Student: What chemical problem does this site on the DUF371 domain-containing protein pose for a minibinder?

Tutor: It is mostly loops and rich in acidic side chains, with arginines and a few aromatic rings among them. A binder has to satisfy opposite charges at close quarters. Every binding verdict here, like every structure, comes from computation rather than experiment.

Student: The target sequence is: MDDAHTETVRARGHENVRGEHESTFEVTSDDWLTPAGDCILAVDADRTPADFSAEFVAACRDRNTTITARLEVAPVGSNGEAEPLVETITGRGDPELTFESDRSLVGRTSDYVDDRTVLVEADSAAVDVDRELVAALAEGADVTLTLTVE

The starting binder, our first baseline, is: GKKTVFEQAQEYKKIVKKIIKKIKKGKINLIKAWKILLPIIIWLLKNGIINLKNFKKLLNKIKKAIKKGDKKELKKKLIELAFILSEKLNGR

Modelled complex:
Amino acid sequence: MDDAHTETVRARGHENVRGEHESTFEVTSDDWLTPAGDCILAVDADRTPADFSAEFVAACRDRNTTITARLEVAPVGSNGEAEPLVETITGRGDPELTFESDRSLVGRTSDYVDDRTVLVEADSAAVDVDRELVAALAEGADVTLTLTVE
Amino acid sequence: GKKTVFEQAQEYKKIVKKIIKKIKKGKINLIKAWKILLPIIIWLLKNGIINLKNFKKLLNKIKKAIKKGDKKELKKKLIELAFILSEKLNGR
């Protein structure tokens, strides 16, 4: 779907995904990760905030909008046989969002904004993501992140 | 001896995590917690890891809470600050 209020990022897990950070989650275009990066859920992202359409970005720059991050993970070796694992994290937009990062995107449970931030006041962080989904990411599973602004 | 920025960040991250735990359990004076976090903020600024512009709003809320003696707001904002710092102190 090429809806101007939706952006899709394809990425993959990594053996060092821990998903333990208490206030953020992150998806990065980097192809490497150590256990110290405990907010990072996925690497090798094919798109970053700097790649998002101007219309999507403009819609997100409003404190009254809802931004939903949907993570859909295909377990390794499932080949469509198993149901995908899905996690949804919901936050809001903010006039301060820049979408200038070409390296990563971050969702935050706080209202803090930097160039990587794509949503604020999120209802959950990396630590809150289903551990089965995190385990699948730690096995290197493919993940699709869909950001929707309403 | 040489200590990389990454190694120093990991040491500071351990401190920040301990501070979060103590604040949540009520085991530390909030002004003391603030004073422990300040040098870490300065270190992050000096190493170009954070920009003061991005922290202005939060820091102003902390200073106001201290001035008013508003312990509830100060606790809330220090926890928010500490979580942000723990993410900024992440390696990859």

What happens with F83L/E87R in the binder?

Tutor: Predicted binding is much weaker, with no reliable pose. In the baseline's fourth helix, F83 rests against target E22 and S23, while E87 forms salt bridges with target R108 and R116. An arginine there would probably be repelled, though either change could contribute.

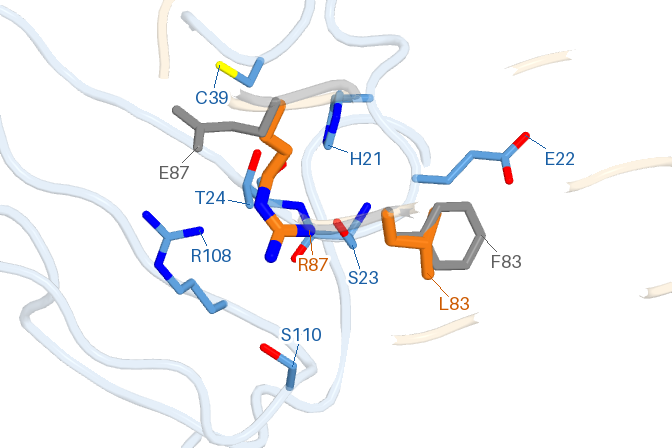
E87R and F83L overlaid on the baseline pose near target H21, E22 and R108, with old side chains gray, new ones orange and target residues blue. Here and below, any dashes link polar atoms that lie close in one sampled model; the text goes by what most predictions agree on, which may be fewer bonds.

Student: And E87R/R92Q?

Tutor: That is computed to be highly unfavorable, and the placement is uncertain. Besides reversing the charge at 87, it removes the binder's terminal arginine, which pairs with target E26 and D30 and lies against W32 and I40. Their separate costs are unknown.

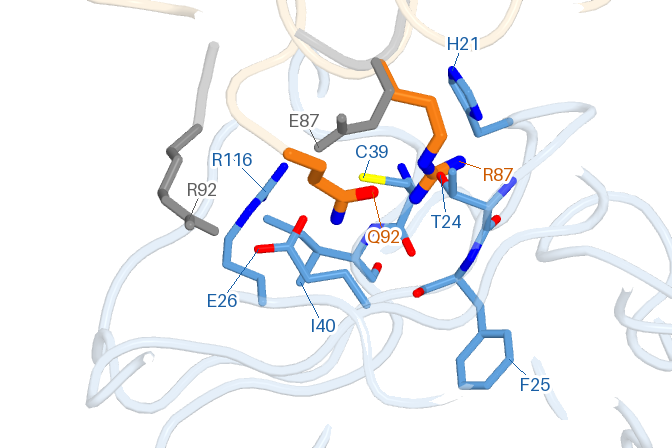
R92Q and E87R overlaid on the baseline pose, with target H21, T24, E26 and R116.

Student: What about F83Q?

Tutor: It is predicted to strengthen binding greatly and becomes the baseline. Glutamine keeps the contact with target S23 and adds hydrogen bonds to E22 and, through a backbone group, H21. An amide seems to suit this polar loop better than a phenyl ring, even though binder R92 loses its hydrogen bonds to target T34.

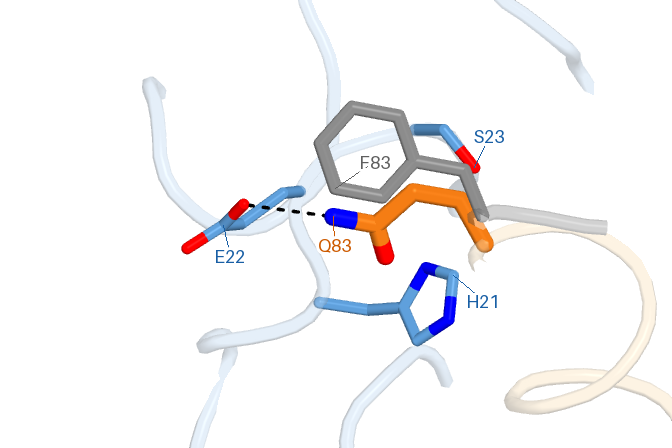
F83Q beside target H21, E22 and S23.

Student: How does K21E/K61A/E80D fare?

Tutor: Predicted binding is stronger, so all three carry forward. The contacts don't readily explain it: binder position 61 gives up a salt bridge to target D111, and the new E21 sits near the like-charged target E22. D80, like the glutamate before it, touches target S110 close to D111. Binder F6 and N90 do gain contacts with target A36 and D38, respectively, but no single change can take the credit.

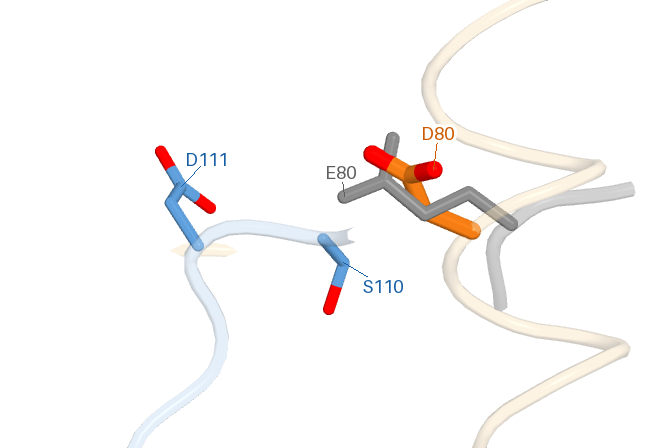
E80D with target S110 and D111.

Student: What does V16A/F55S/E87S do?

Tutor: It is predicted to be very harmful, leaving no dependable pose. Binder V16 has no lasting target contact, but F55, in the third helix, leans on target Y112. The serines remove both that ring and the charge at 87, each a plausible cost.

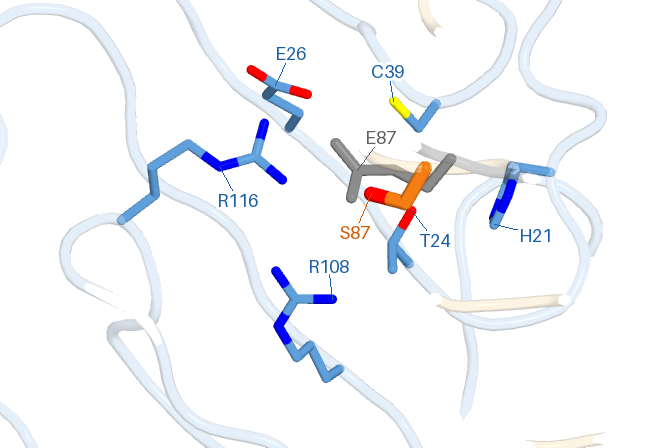
E87S with target H21, T24, R108 and R116.

Student: And Q10D/I84Q/E87R?

Tutor: Predicted binding is far weaker, and the complex cannot be modelled with confidence. Binder Q10 only grazes target A36, whereas I84 gives target Y112 a nonpolar neighbor. Making that neighbor polar may add to the cost of putting arginine among arginines.

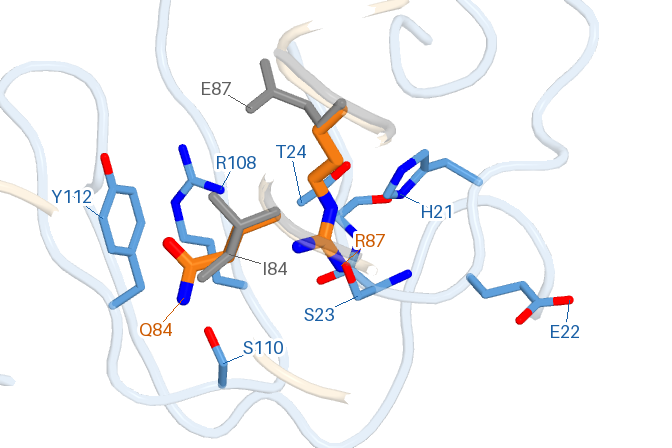
E87R and I84Q overlaid on the baseline pose, with target H21, R108 and Y112.

Student: What about E87S by itself?

Tutor: That alone is predicted to weaken binding sharply. Glutamate bridges to target R108 and R116, lies against H21 and T24, and makes a backbone hydrogen bond with H21. Short, neutral serine merely brushes these residues. The glutamate's pairings apparently outweigh its closeness to the target's acidic E26.

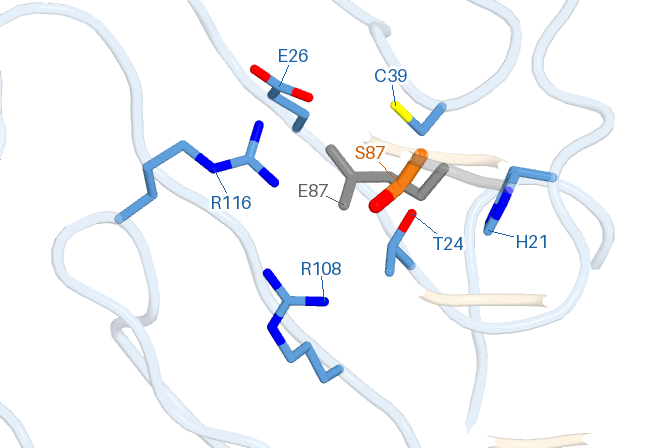
E87S among target H21, T24, E26, R108 and R116.

Student: How does F55W/S86V come out?

Tutor: The pair is computed to be unfavorable. Tryptophan keeps the packing on target Y112 and adds a hydrogen bond to it, but valine only touches target H21, where serine hydrogen-bonds. Binder K13 also loses its salt bridge to target D38. Those losses may outweigh the gain.

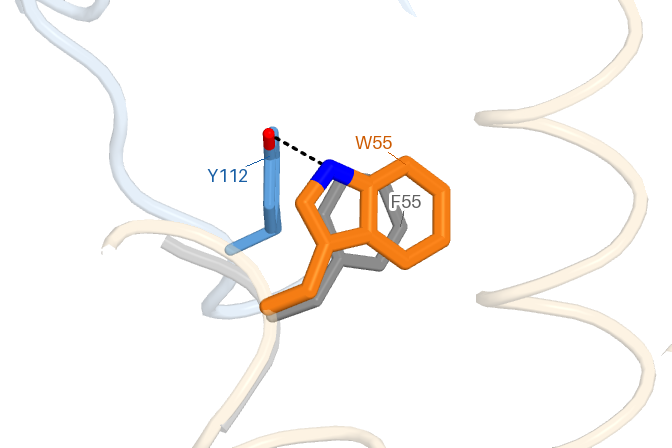
F55W next to target Y112.

Student: And G91I?

Tutor: Predicted binding is weaker. This glycine in the binder's tail just skims target W32; isoleucine finds no stable partner, and binder F6 loses its contact with target A36. Perhaps the tail needs glycine's flexibility, since the added bulk buys no packing.

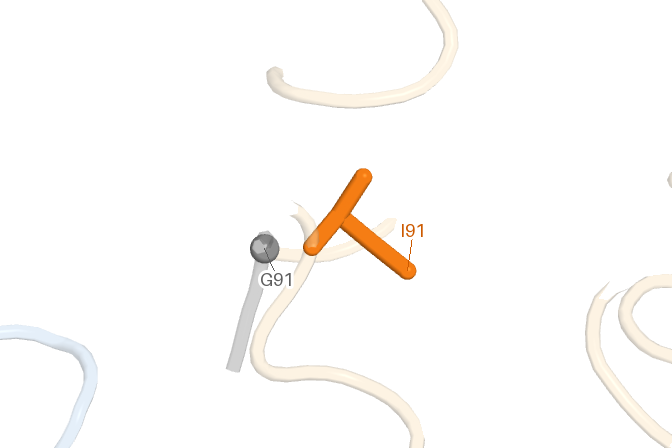
G91I, with no target residue near enough to be drawn.

Student: What happens with K24R/N54T/E87D?

Tutor: It is predicted to weaken binding severely, with no trustworthy pose. Binder K24 pairs with target E22, and N54 sits against target Y112 and D114. Aspartate keeps the charge at 87 but is a carbon shorter, so reach may matter, though the accompanying changes prevent a firm conclusion.

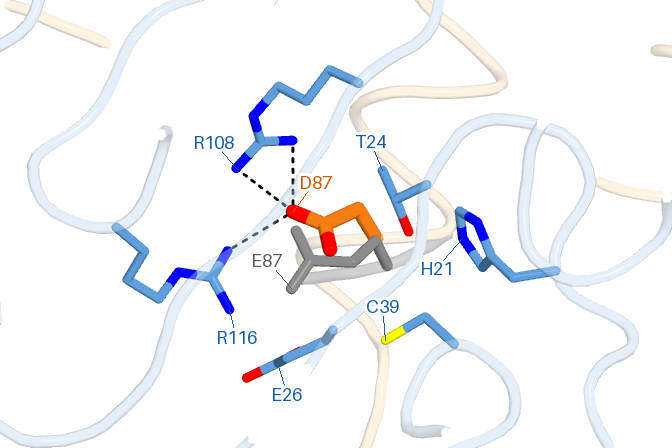
E87D with target H21, T24, R108 and R116.

Student: What about N51K/N90D?

Tutor: This is predicted to be helpful, and both join the baseline. In a binder loop, position 51 goes from no regular contact to a glancing one with target D115, whose charge complements lysine. D90 stays on target A36 but drops the hydrogen bond to D38 and approaches the acidic E26. Meanwhile, binder F6 gains contact with target T34, and R92 with target D30 and the W32 backbone. A better-seated tail might explain it, but neither change is isolated.

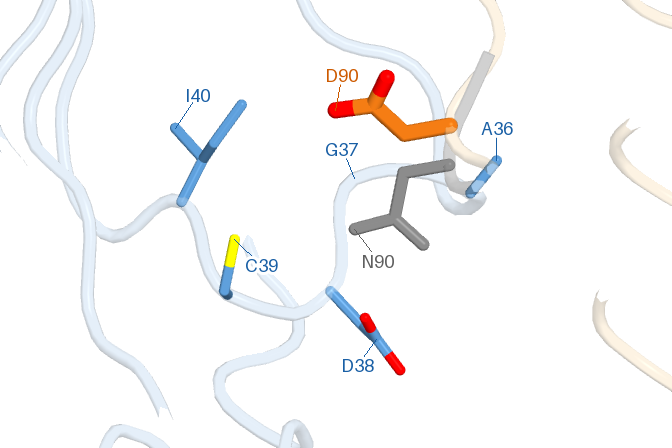
N90D beside target A36, G37 and D38.

Student: And N29S/F55S/E87S?

Tutor: Predicted binding is weaker. Binder position 29 stays away from the target, S55 hardly reaches target Y112, and S87 touches target H21 without the arginine salt bridges. The contacts don't explain why the drop is smaller than for E87S alone on the earlier baseline.

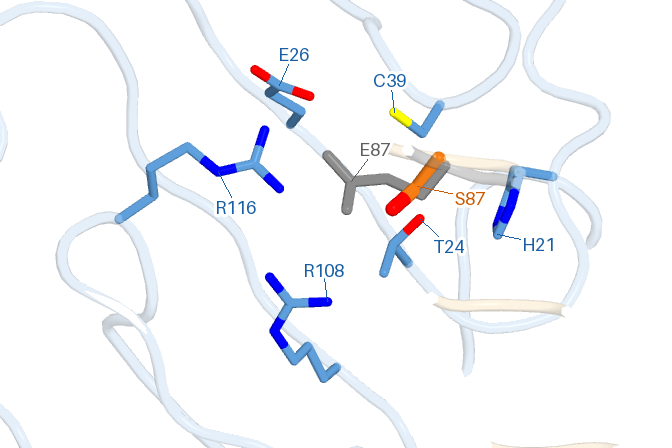
E87S near target H21, R108 and R116.

Student: How does F6D/E87L/K88F fare?

Tutor: It is computed to be strongly unfavorable, and no convincing pose emerges. Binder F6 covers target T34 and A36, while K88 lies on target Y112 and pairs with D114. The design puts a charge on the first patch and strips the charges from 87 and 88, where nonpolar groups cannot form salt bridges.

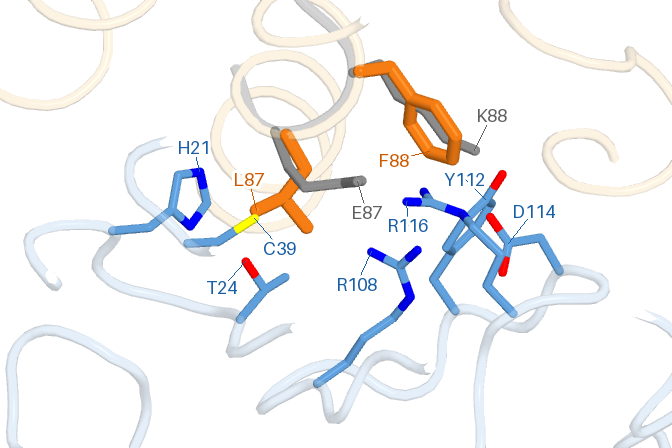
E87L and K88F overlaid on the baseline pose, with target R108, Y112, D114 and R116.

Student: What does E87S alone do on the current baseline?

Tutor: Predicted binding is again much weaker. Serine still touches target H21, but the bridges to R108 and R116 vanish, and binder D80 slips off target S110. The changes at 51 and 90 evidently don't compensate.

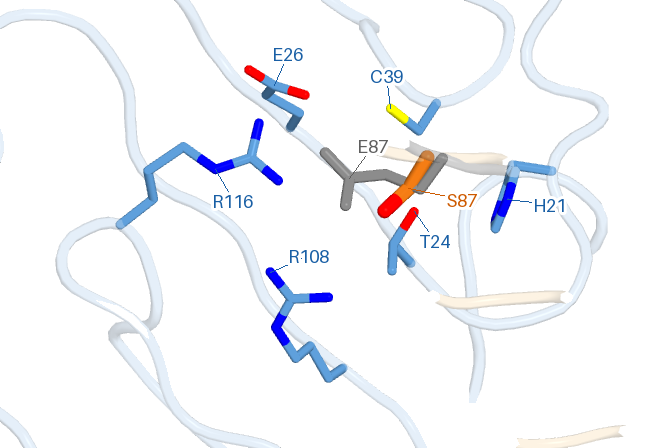
E87S with target H21, E26, R108 and R116.

Student: And N54R/E73K/Q83N?

Tutor: Together they are predicted to be very harmful. Binder R54 keeps its packing on target Y112 and D114 and adds a salt bridge to D115, while position 73 makes no lasting contact either way. N83 retains H21 and S23 on the target but loses the hydrogen bond to E22. Asparagine may be too short, although the blame can't be assigned to it alone.

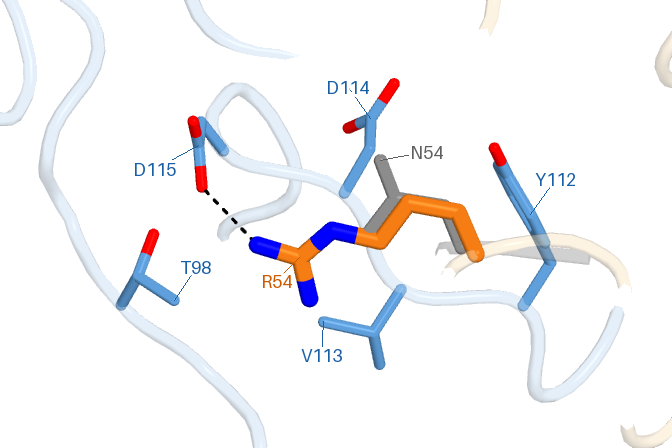
N54R with target Y112, D114 and D115.

Student: Which design is best overall?

Tutor: The one carrying K21E/N51K/K61A/E80D/F83Q/N90D. Its predicted binding is far stronger than the starting binder's, and its interface is modelled with confidence.

Its sequence is: GKKTVFEQAQEYKKIVKKIIEKIKKGKINLIKAWKILLPIIIWLLKNGIIKLKNFKKLLNAIKKAIKKGDKKELKKKLIDLAQILSEKLDGR

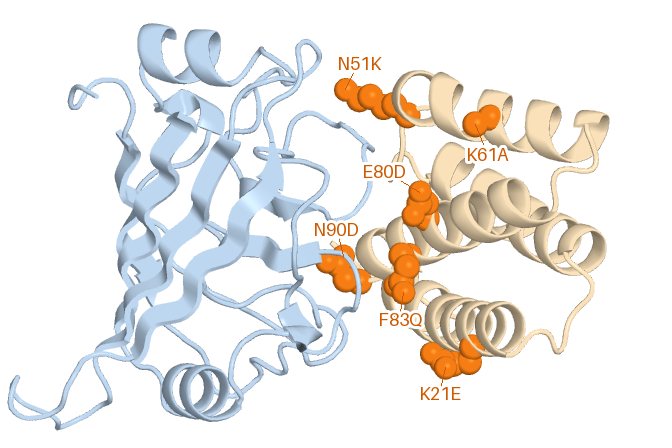
The final complex, target pale blue and binder pale orange, with side chains that differ from the start as orange spheres.

Student: So what does this target want from a binder?

Tutor: The predictions favor a fourth helix with glutamate at 87, reaching target R108 and R116, and glutamine at 83, hydrogen-bonding to the loop at target H21 and E22. Single changes support both, as they do glycine over isoleucine at 91.

With less direct evidence, they favor binder F55 and I84 against target Y112, a hydroxyl at 86 for target H21, K88 for target D114, and R92 by target D30 and W32. In the first helix, F6 covers target A36, and lysines at 13, 17 and 24 meet target D38 and E22.

Above all, avoid shortening, neutralizing or reversing the charge of E87: every design that does so has weaker predicted binding. Be wary of bulk at 91, and don't assume that an added salt bridge or hydrogen bond pays for what is lost elsewhere.